Side-chain swaps in a nanobody against a nucleotidyltransferase domain-containing protein

The target was a nucleotidyltransferase domain-containing protein from a Planctomycetota bacterium.

Target sequence: MEARTCSGCSPDDGRPEGESMKTLQRAKTIRAKDRKLLEECKGIIRKHLPDATVLLYGSVARGTQEPYSDYDLAVLTERSLSATEEERIHDALYDLELDRGVVICALFFSTNEWSTPLHQAMPLHRSIEEDGILL

Starting nanobody, numbered sequentially along the chain: QVQLQESGGGLVQAGGSLRLSCAASGRVTSNFIMGWYRQAPGKERELVATIYRTVLAKYADSVRGRFTIARDNAKNTVYLQMNSLNPEDTAVYYCNAEDANSESPPPDTYWGQGTQVTVSS

Predicted structure:
């Protein structure tokens, strides 16, 4: 049995459910224009941080966004970033924000921080687990 | 080209613990999402847990707090630690790997042969 996106697979008859972590390729909630924007965000971030894991969360990830909703990103890296490193990435994303008339909010975590009980208790951690989309 | 070999299943009493292992071979990389699914008799296969790299885990609500998924990239192996087992956990457990970079619909996915877990009351 394969895991796959399936437009003909309906849970009408009480089939068991549960989904693997969503990727941008499989995310049904993402509009075509948003998909292109998110790939550009990933490209900008990965240019500065080649090994970063980039996740979309929040209302856009859930498909419940209002007009002008933020694009909320979490960026996980093996090491903590300095304020200067974060600022460079925010500056690069700001250029895209101006060009496209959007708001992009990026938060940065090291994988060590992400794994601590303190961070695992944050509502954000559960939100990314439930609704997060891997870019 | 991708092979997944589960081990660690067996018979255990309610309240007990088991650890499942899934050794991956072939072209499984850190960019694969790996995980465990289970299928009880007469039921559909359901998600138990997945992990991306070593830190992004997702759990079914029915196992949250009792099961822990972990991944060892050096050994190309994923583990499922199952604690506080109850009879409703009885099922065949299947290892799964999905290439997160696949652009094919459906995404490239791979399954192991399954390992039986039986929890007696």
């Amino acid at each position: 049995m394969e895991a796959r996106t399936c437009s003909g697979c309906s849970p009408d008859d009480g089939r068991p459910e549960g989904e693997s972590m969503k990727t941008l390729q499989r995310a049904k909630t993402i509009r075509a224009k948003d998909r292109k924007l998110l790939e550009e965000c990933k490209g900008i971030i990965r240019k500065h941080l080649p090994d970063a894991t980039v996740l979309l969360y929040g209302s856009v990830a859930r498909g419940t966004q209002e007009p002008y909703s933020d694009y909320d990103l979490a960026v996980l890296t093996e090491r903590s970033l300095s304020a200067t490193e974060e600022e460079r990435i925010h500056d690069a994303l700001y250029d895209l924000e101006l060009d496209r008339g959007v708001v992009i909010c990026a938060l940065f975590f090291s994988t060590n921080e992400w794994s601590t009980p303190l961070h695992q208790a944050m509502p954000l951690h559960r939100s990314i687990e439930e609704d997060g989309i891997l870019l | 080209q991708v092979q997944l070999q589960e081990s660690g299943g067996g018979l255990v009493q309610a309240g007990g613990s088991l650890r499942l292992s899934c050794a991956a071979s072939g072209r499984v990389t850190s960019n694969f999402i790996m995980g465990w699914y289970r299928q009880a008799p007469g039921k559909e296969r359901e998600l138990v847990a997945t992990i991306y790299r070593t830190v992004l885990a997702k759990y079914a609500d029915s196992v949250r707090g009792r099961f822990t998924i972990a991944r060892d990239n050096a050994k190309n192996t994923v583990y499922l630690q199952m604690n506080s087992l109850n009879p409703e956990d009885t099922a065949v457990y299947y290892c799964n790997a999905e290439d997160a970079n696949s652009e094919s619909p459906p995404p490239d996915t791979y399954w192991g042969q399954g390992t039986q877990v039986t929890v007696s009351s």

However plausible they look, the structures and binding effects described here were all computed, not measured.

1. Judged against the starting design, our first reference, Y52H with P107R conferred diminished predicted binding. In the binder's CDR2, Tyr52 had rested against target Met21, Thr53 and Leu134, whereas the smaller, more polar histidine kept only Leu134. In CDR3, Pro107 had leaned on target Arg26, and its arginine replacement found no lasting partner, perhaps because the like charges repelled. The nanobody also shifted, and either swap could have caused the loss.

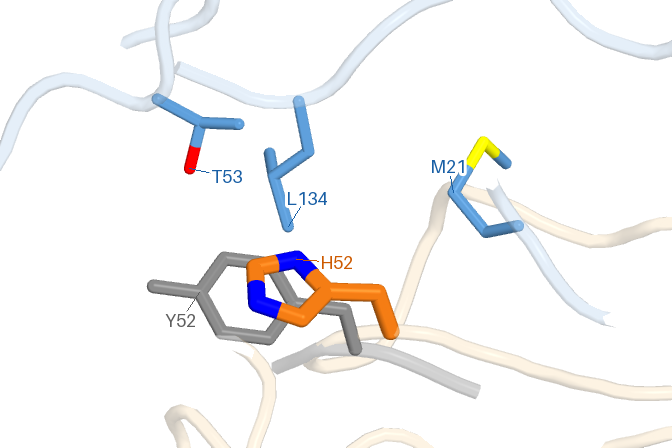
Y52H near target Met21, Thr53 and Leu134, with the old side chain in gray, the new one in orange and target residues in blue. The close-ups each come from a single predicted structure, whose polar contacts are dashed; the discussion ignores those that don't recur across predictions.

2. The mutant carrying I33V and Y52L showed a loss in computed affinity. Like histidine, leucine at binder position 52 held only target Leu134, suggesting that hydrophobicity could not make up for tyrosine's reach. Binder residue 33, already peripheral, now just grazed target Ser20. The pose moved, and binder Arg53 lost its hydrogen bond to the backbone of target Asp51.

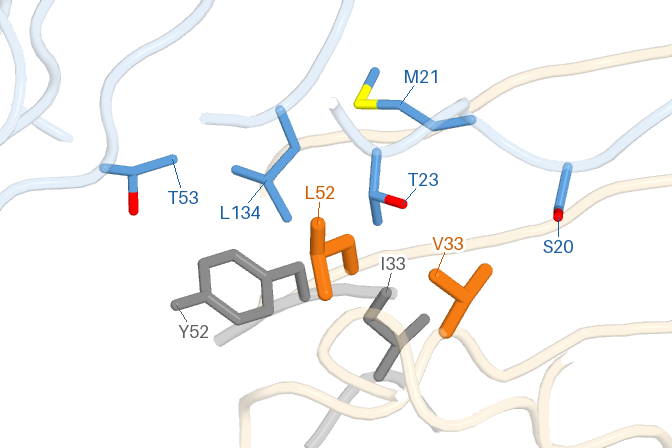
Y52L and I33V, with target Ser20, Met21, Thr23, Thr53 and Leu134.

3. For R53W with V55R, the predicted binding verdict was strongly unfavorable. Binder Arg53 had hydrogen-bonded to target Thr53 and the Asp51 backbone, while binder Val55 lay against target Thr111 and Trp114. The mutant could not be placed reliably, so there were no new contacts to read. Removing those bonds and putting a charge at a largely nonpolar contact were both plausible causes.

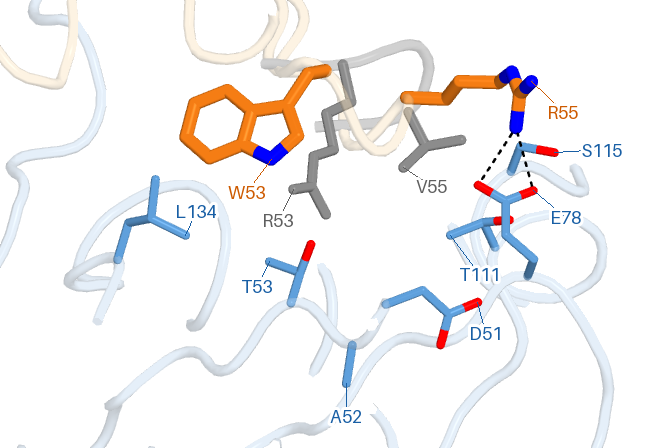
R53W and V55R, with target residues including Asp51, Thr53, Thr111 and Ser115.

4. E98L with A100L was flagged for a predicted affinity loss. In CDR3, Glu98 had formed a salt bridge with target Arg26, which leucine could only brush. Binder Leu100 made firmer contact with target Thr23 than alanine had, and the pose changed. The lost charge pair was the likelier culprit, though the swaps were not tested separately.

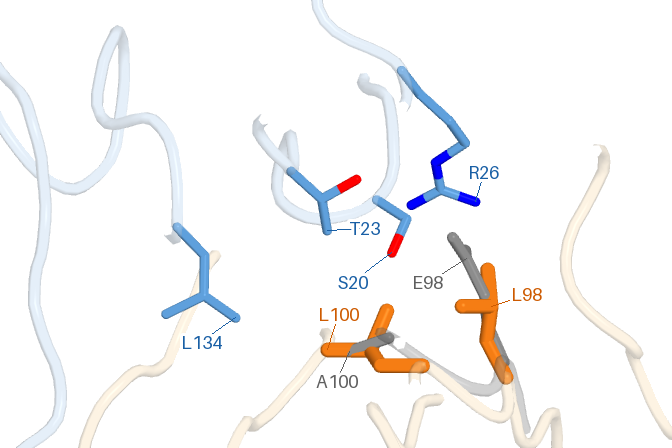
E98L and A100L beside target Ser20, Thr23, Arg26 and Leu134.

5. Relative to the reference, L56Y with T109I seemed to leave modelled complex formation about the same. Binder Leu56 had occupied a hydrophobic patch of target Met21, Leu55, Leu76 and Trp114. Tyrosine gave up Leu76 and Trp114 but reached target Ile128 and hydrogen-bonded to its backbone, while binder Ile109 found target Arg15. In the altered pose, binder Arg53 lost its bond to target Thr53. Gains and losses may have cancelled, and neither swap was kept.

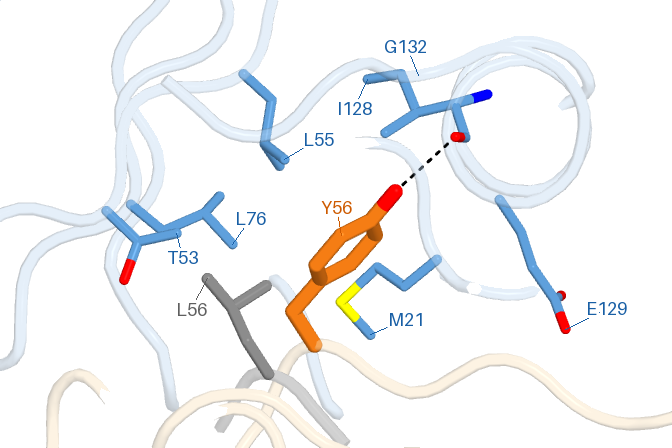
L56Y among target residues including Met21, Leu55, Leu76 and Ile128.

6. Consider P106D with T109Q, which improved predicted binding. Neither CDR3 position engaged the target consistently, before or after. The nanobody moved, bringing its framework Glu44 near target Glu17, hardly an attractive pairing, so the contacts did not explain the gain. Both swaps were carried forward in the new reference.

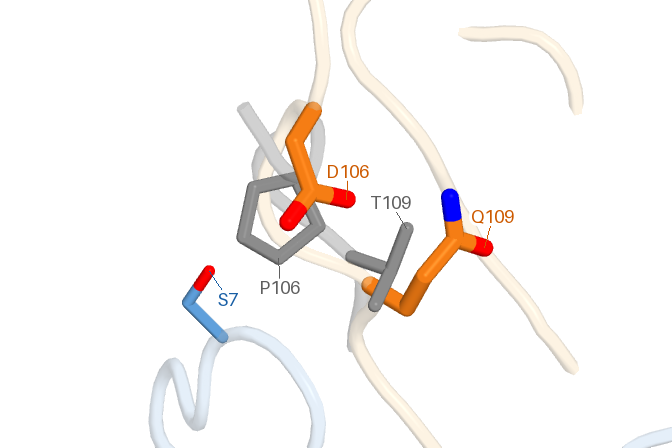
P106D and T109Q with target Ser7, the old binder superposed on the new pose.

7. Judged against this reference, I33V with Y59W conferred greatly diminished predicted binding. Binder residue 59 kept its main-chain hydrogen bond to target Glu129, and binder residue 33 stayed marginal. Farther away, framework Arg45 lost its backbone pairing with target Glu17. That might have contributed, but the local contacts gave little reason for so large a drop.

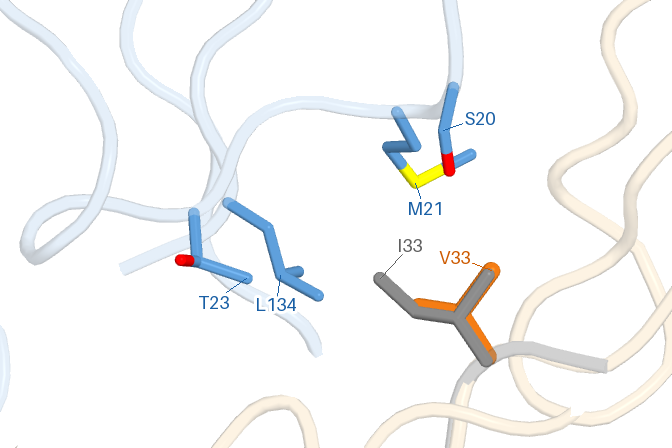
I33V beside target Ser20, Met21, Thr23 and Leu134.

8. The mutant with E103D and S104D showed essentially no change in computed affinity. Both CDR3 positions only skimmed target Gln25, with the old side chains or the new. The added negative charge apparently had nothing to pair with, and the reference stayed.

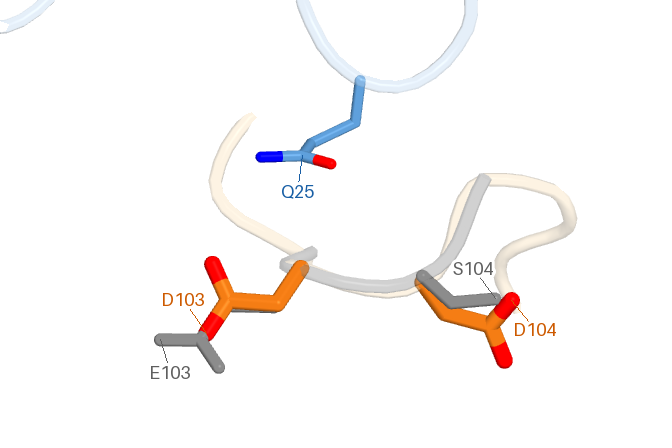
E103D and S104D next to target Gln25.

9. For T50I with Y52L, the modelled binding verdict was strongly unfavorable. Binder Thr50 had sat against target Ser20, and isoleucine extended the contact to Met21. Binder Leu52 kept target Leu134 but exchanged Thr53 for Met21 as the pose moved. Losing the aromatic ring probably hurt again, and extra bulk at position 50 may have added to the damage.

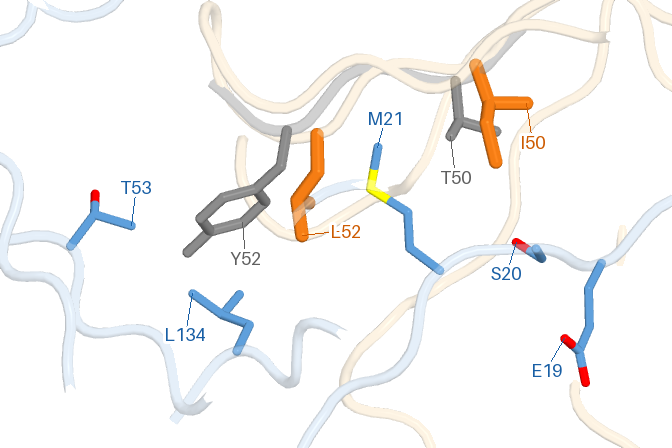
Y52L and T50I, with target Glu19, Ser20, Met21, Thr53 and Leu134.

10. A100Y was flagged for a loss in predicted affinity. Where the CDR3 alanine had hardly reached target Thr23 and Leu134, tyrosine lay against both and hydrogen-bonded to the backbone of target Leu134 and Leu135. The richer contacts did not account for the result. Since leucine here had also been part of a losing mutant, a large side chain might have been costly to accommodate.

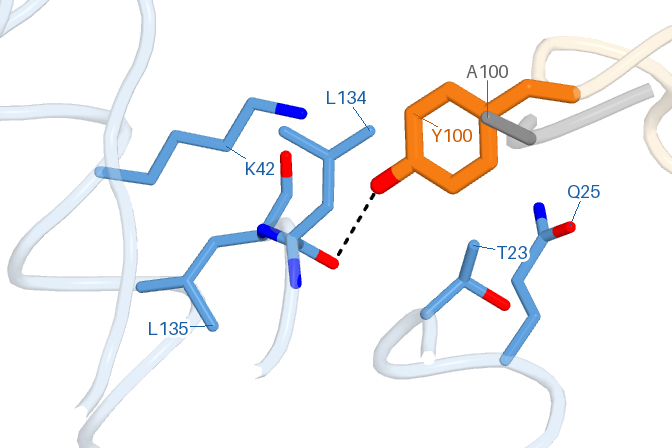
A100Y with target Thr23, Gln25, Lys42, Leu134 and Leu135.

11. Relative to the reference, Y52F seemed to leave predicted complex formation largely unaffected. Phenylalanine preserved the binder's contacts with target Thr53 and Leu134, although framework Arg45 came away from target Pro16. Set beside the histidine and leucine mutants, this suggested that the six-membered ring mattered and the hydroxyl was dispensable. The reference kept its tyrosine.

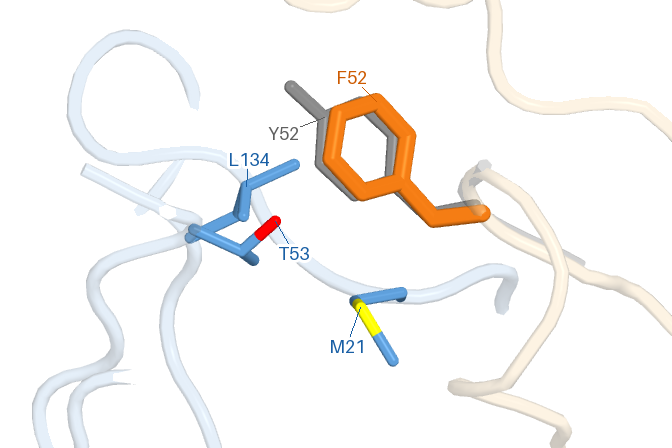
Y52F against target Met21, Thr53 and Leu134.

12. Take N101Y, which improved modelled binding. The CDR3 asparagine had had no regular partner, but tyrosine settled against target Thr23 and the terminal Leu135, hydrogen-bonding to the latter's backbone. As the pose adjusted, binder Glu98 gained a hydrogen bond to target Ser20, and the binder's Ala100 backbone gained one to target Thr23. The ring probably anchored the loop, offering both a nonpolar face and a polar tip. This mutant became the reference.

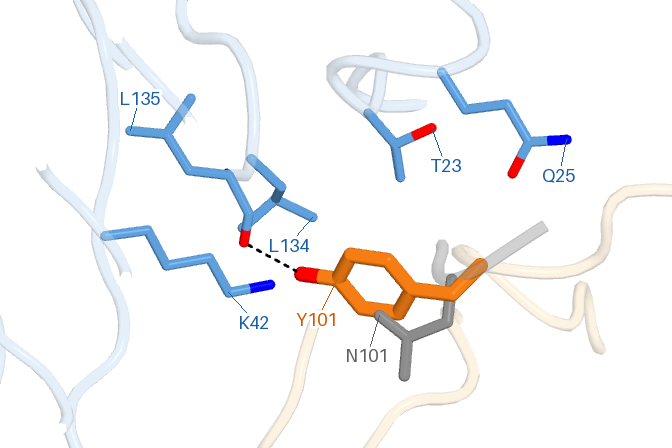
N101Y with target Thr23, Gln25, Lys42, Leu134 and Leu135.

13. Judged against the updated reference, L56V with Y101E conferred diminished computed binding. Binder Glu101 surrendered the tyrosine's hold on target Thr23 and Leu135 for glancing contact with Lys42 and Arg46, and the hydrogen bonds just gained by binder Glu98 and Ala100 vanished. The shorter binder Val56 kept target Leu55 but traded Leu76 for Met21. This fitted an anchoring role for Tyr101, though valine may have shared the blame.

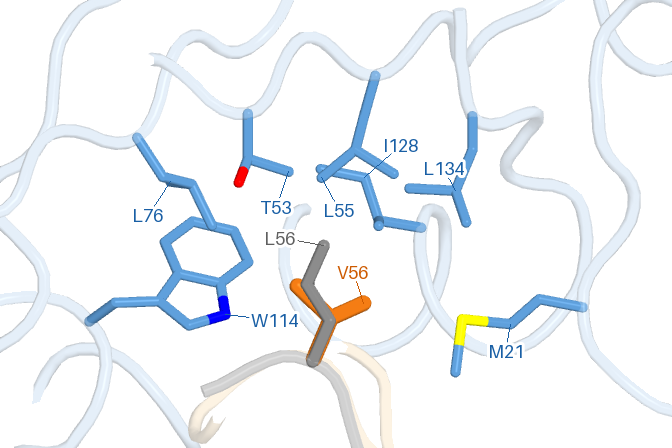
L56V among target residues including Met21, Leu55, Leu76 and Trp114.

14. The mutant with A57F and E103H showed a loss in modelled affinity. Despite its size, binder Phe57 merely brushed target Met21 and Glu129, and binder His103 stayed as loose against target Gln25 as glutamate had been. Elsewhere, the binder's Ala100 backbone lost its bond to target Thr23, and binder Arg64 drew away from target Arg126. Other contacts formed, however, so the cause remained unclear.

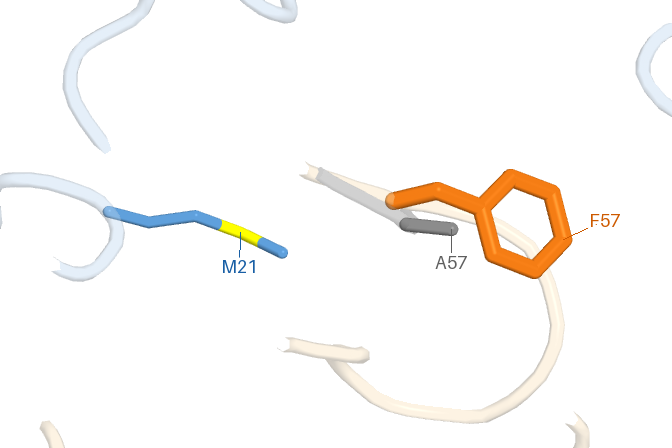
A57F beside target Met21.

15. For T29N with S102N, the predicted binding verdict was favorable. Position 29 in CDR1 made no persistent contact either way. Binder Ser102 had made a main-chain hydrogen bond to target Gln25, whereas asparagine lightly touched Arg26. Binder Asp108 now lay against that arginine, and framework Glu46 against target Glu17, so the benefit may have been indirect. Neither swap could be credited alone, and both entered the reference.

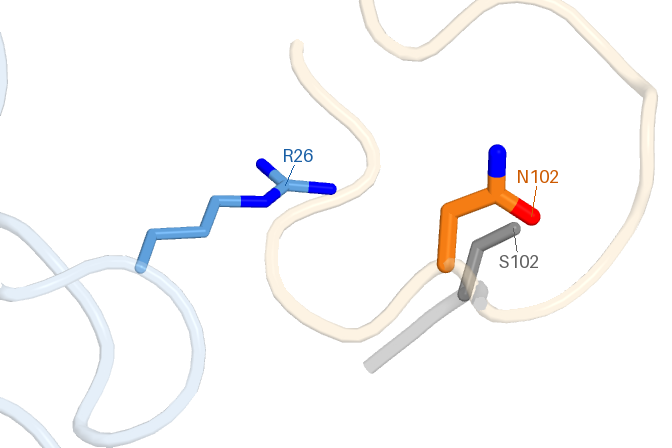
S102N next to target Arg26.

16. T50Q was flagged for a large predicted affinity loss. Binder Thr50 had by now only light contact with target Ser20, while glutamine pressed against Ser20 and Met21 and hydrogen-bonded to the Met21 backbone. Meanwhile, framework Arg45 lost its backbone pairing with target Glu17, and binder Glu46 also let go of that residue. The longer side chain probably pushed this target loop out of register with the framework.

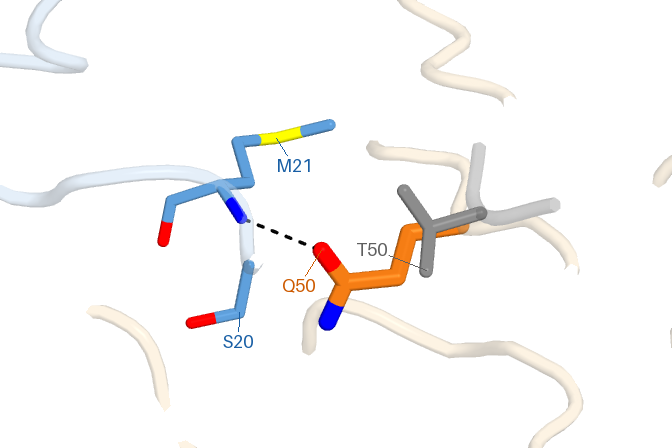
T50Q against target Ser20 and Met21.

17. Relative to the reference, L56I seemed to make little difference to computed complex formation. Isoleucine kept the binder's contacts with target Leu55, Leu76 and Trp114 and added Met21, while binder Ile33 eased off target Ser20. The hydrophobic patch apparently accepted either isomer, and the swap was not adopted.

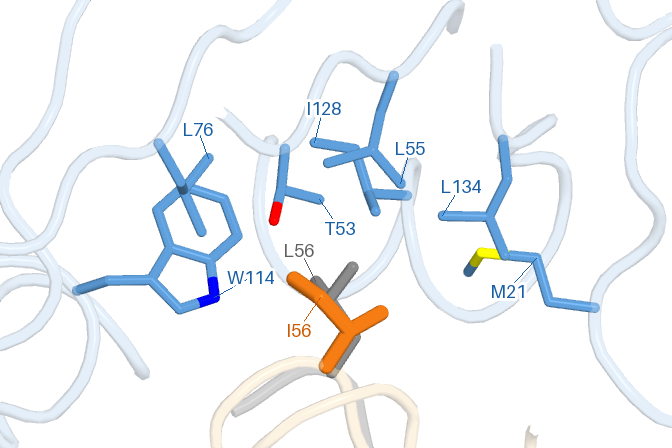
L56I among target residues including Met21, Leu55, Leu76 and Trp114.

18. Consider T50Y with D99S, which greatly worsened predicted binding. Binder Tyr50 lay against target Ser20 and Met21, the pose moved, and the same framework contacts with target Glu17 broke as with glutamine. Binder residue 99 also lost its main-chain hydrogen bond to target Arg26. Crowding at position 50 was again a reasonable inference, although D99S may have contributed.

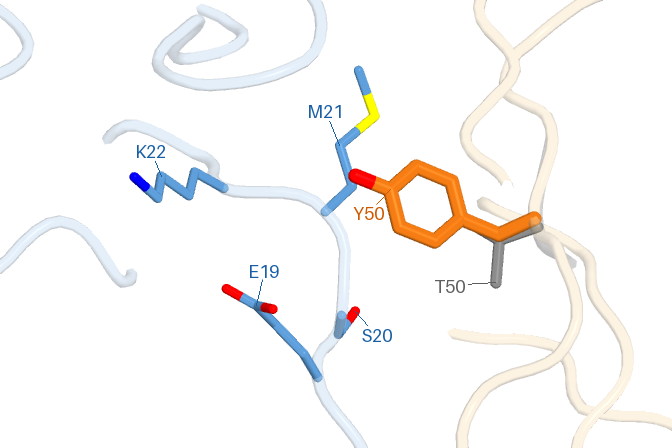
T50Y with target Glu19, Ser20, Met21 and Lys22.

The best design overall was mutant 15, which carried T29N, N101Y, S102N, P106D and T109Q. It was predicted to bind far better than the starting nanobody, and its interface was modelled with confidence.

Final sequence: QVQLQESGGGLVQAGGSLRLSCAASGRVNSNFIMGWYRQAPGKERELVATIYRTVLAKYADSVRGRFTIARDNAKNTVYLQMNSLNPEDTAVYYCNAEDAYNESPDPDQYWGQGTQVTVSS

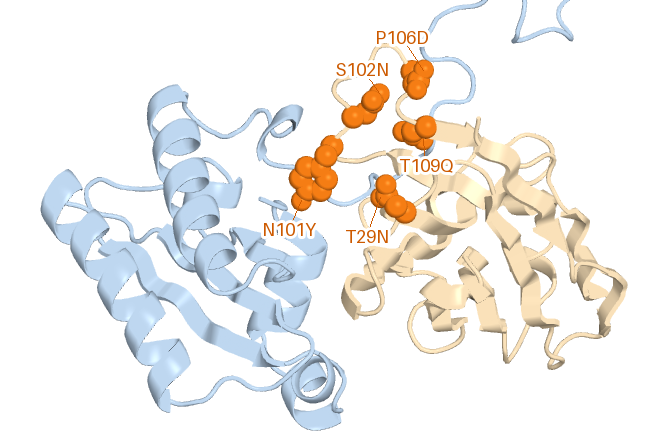
The whole final complex, with the target in pale blue, the binder in pale orange and the side chains that differ from the start as orange spheres.

Against this target, the predictions favored a CDR2 with tyrosine or phenylalanine at position 52, lying on target Thr53 and Leu134, and leucine or isoleucine at 56, covering target Leu55, Leu76 and Trp114. They also favored keeping the binder's hydrogen-bonding Arg53 and nonpolar Val55, although these were only changed together. In CDR3, the preferred residues were an acidic Glu98, paired with target Arg26, and Tyr101, reaching target Thr23 and Leu135. That tyrosine was the only gain traced to a single swap. The other retained swaps came in pairs and made little direct contact.

The clearest thing to avoid was enlarging binder Thr50. Every mutant that did so fared far worse in the predictions, perhaps because the target loop from Glu17 to Met21 needed room to lie along the nanobody's framework. Bulk at binder position 100 also looked unwelcome. At both sites, the predictions favored a small side chain even when a larger one touched more of the target.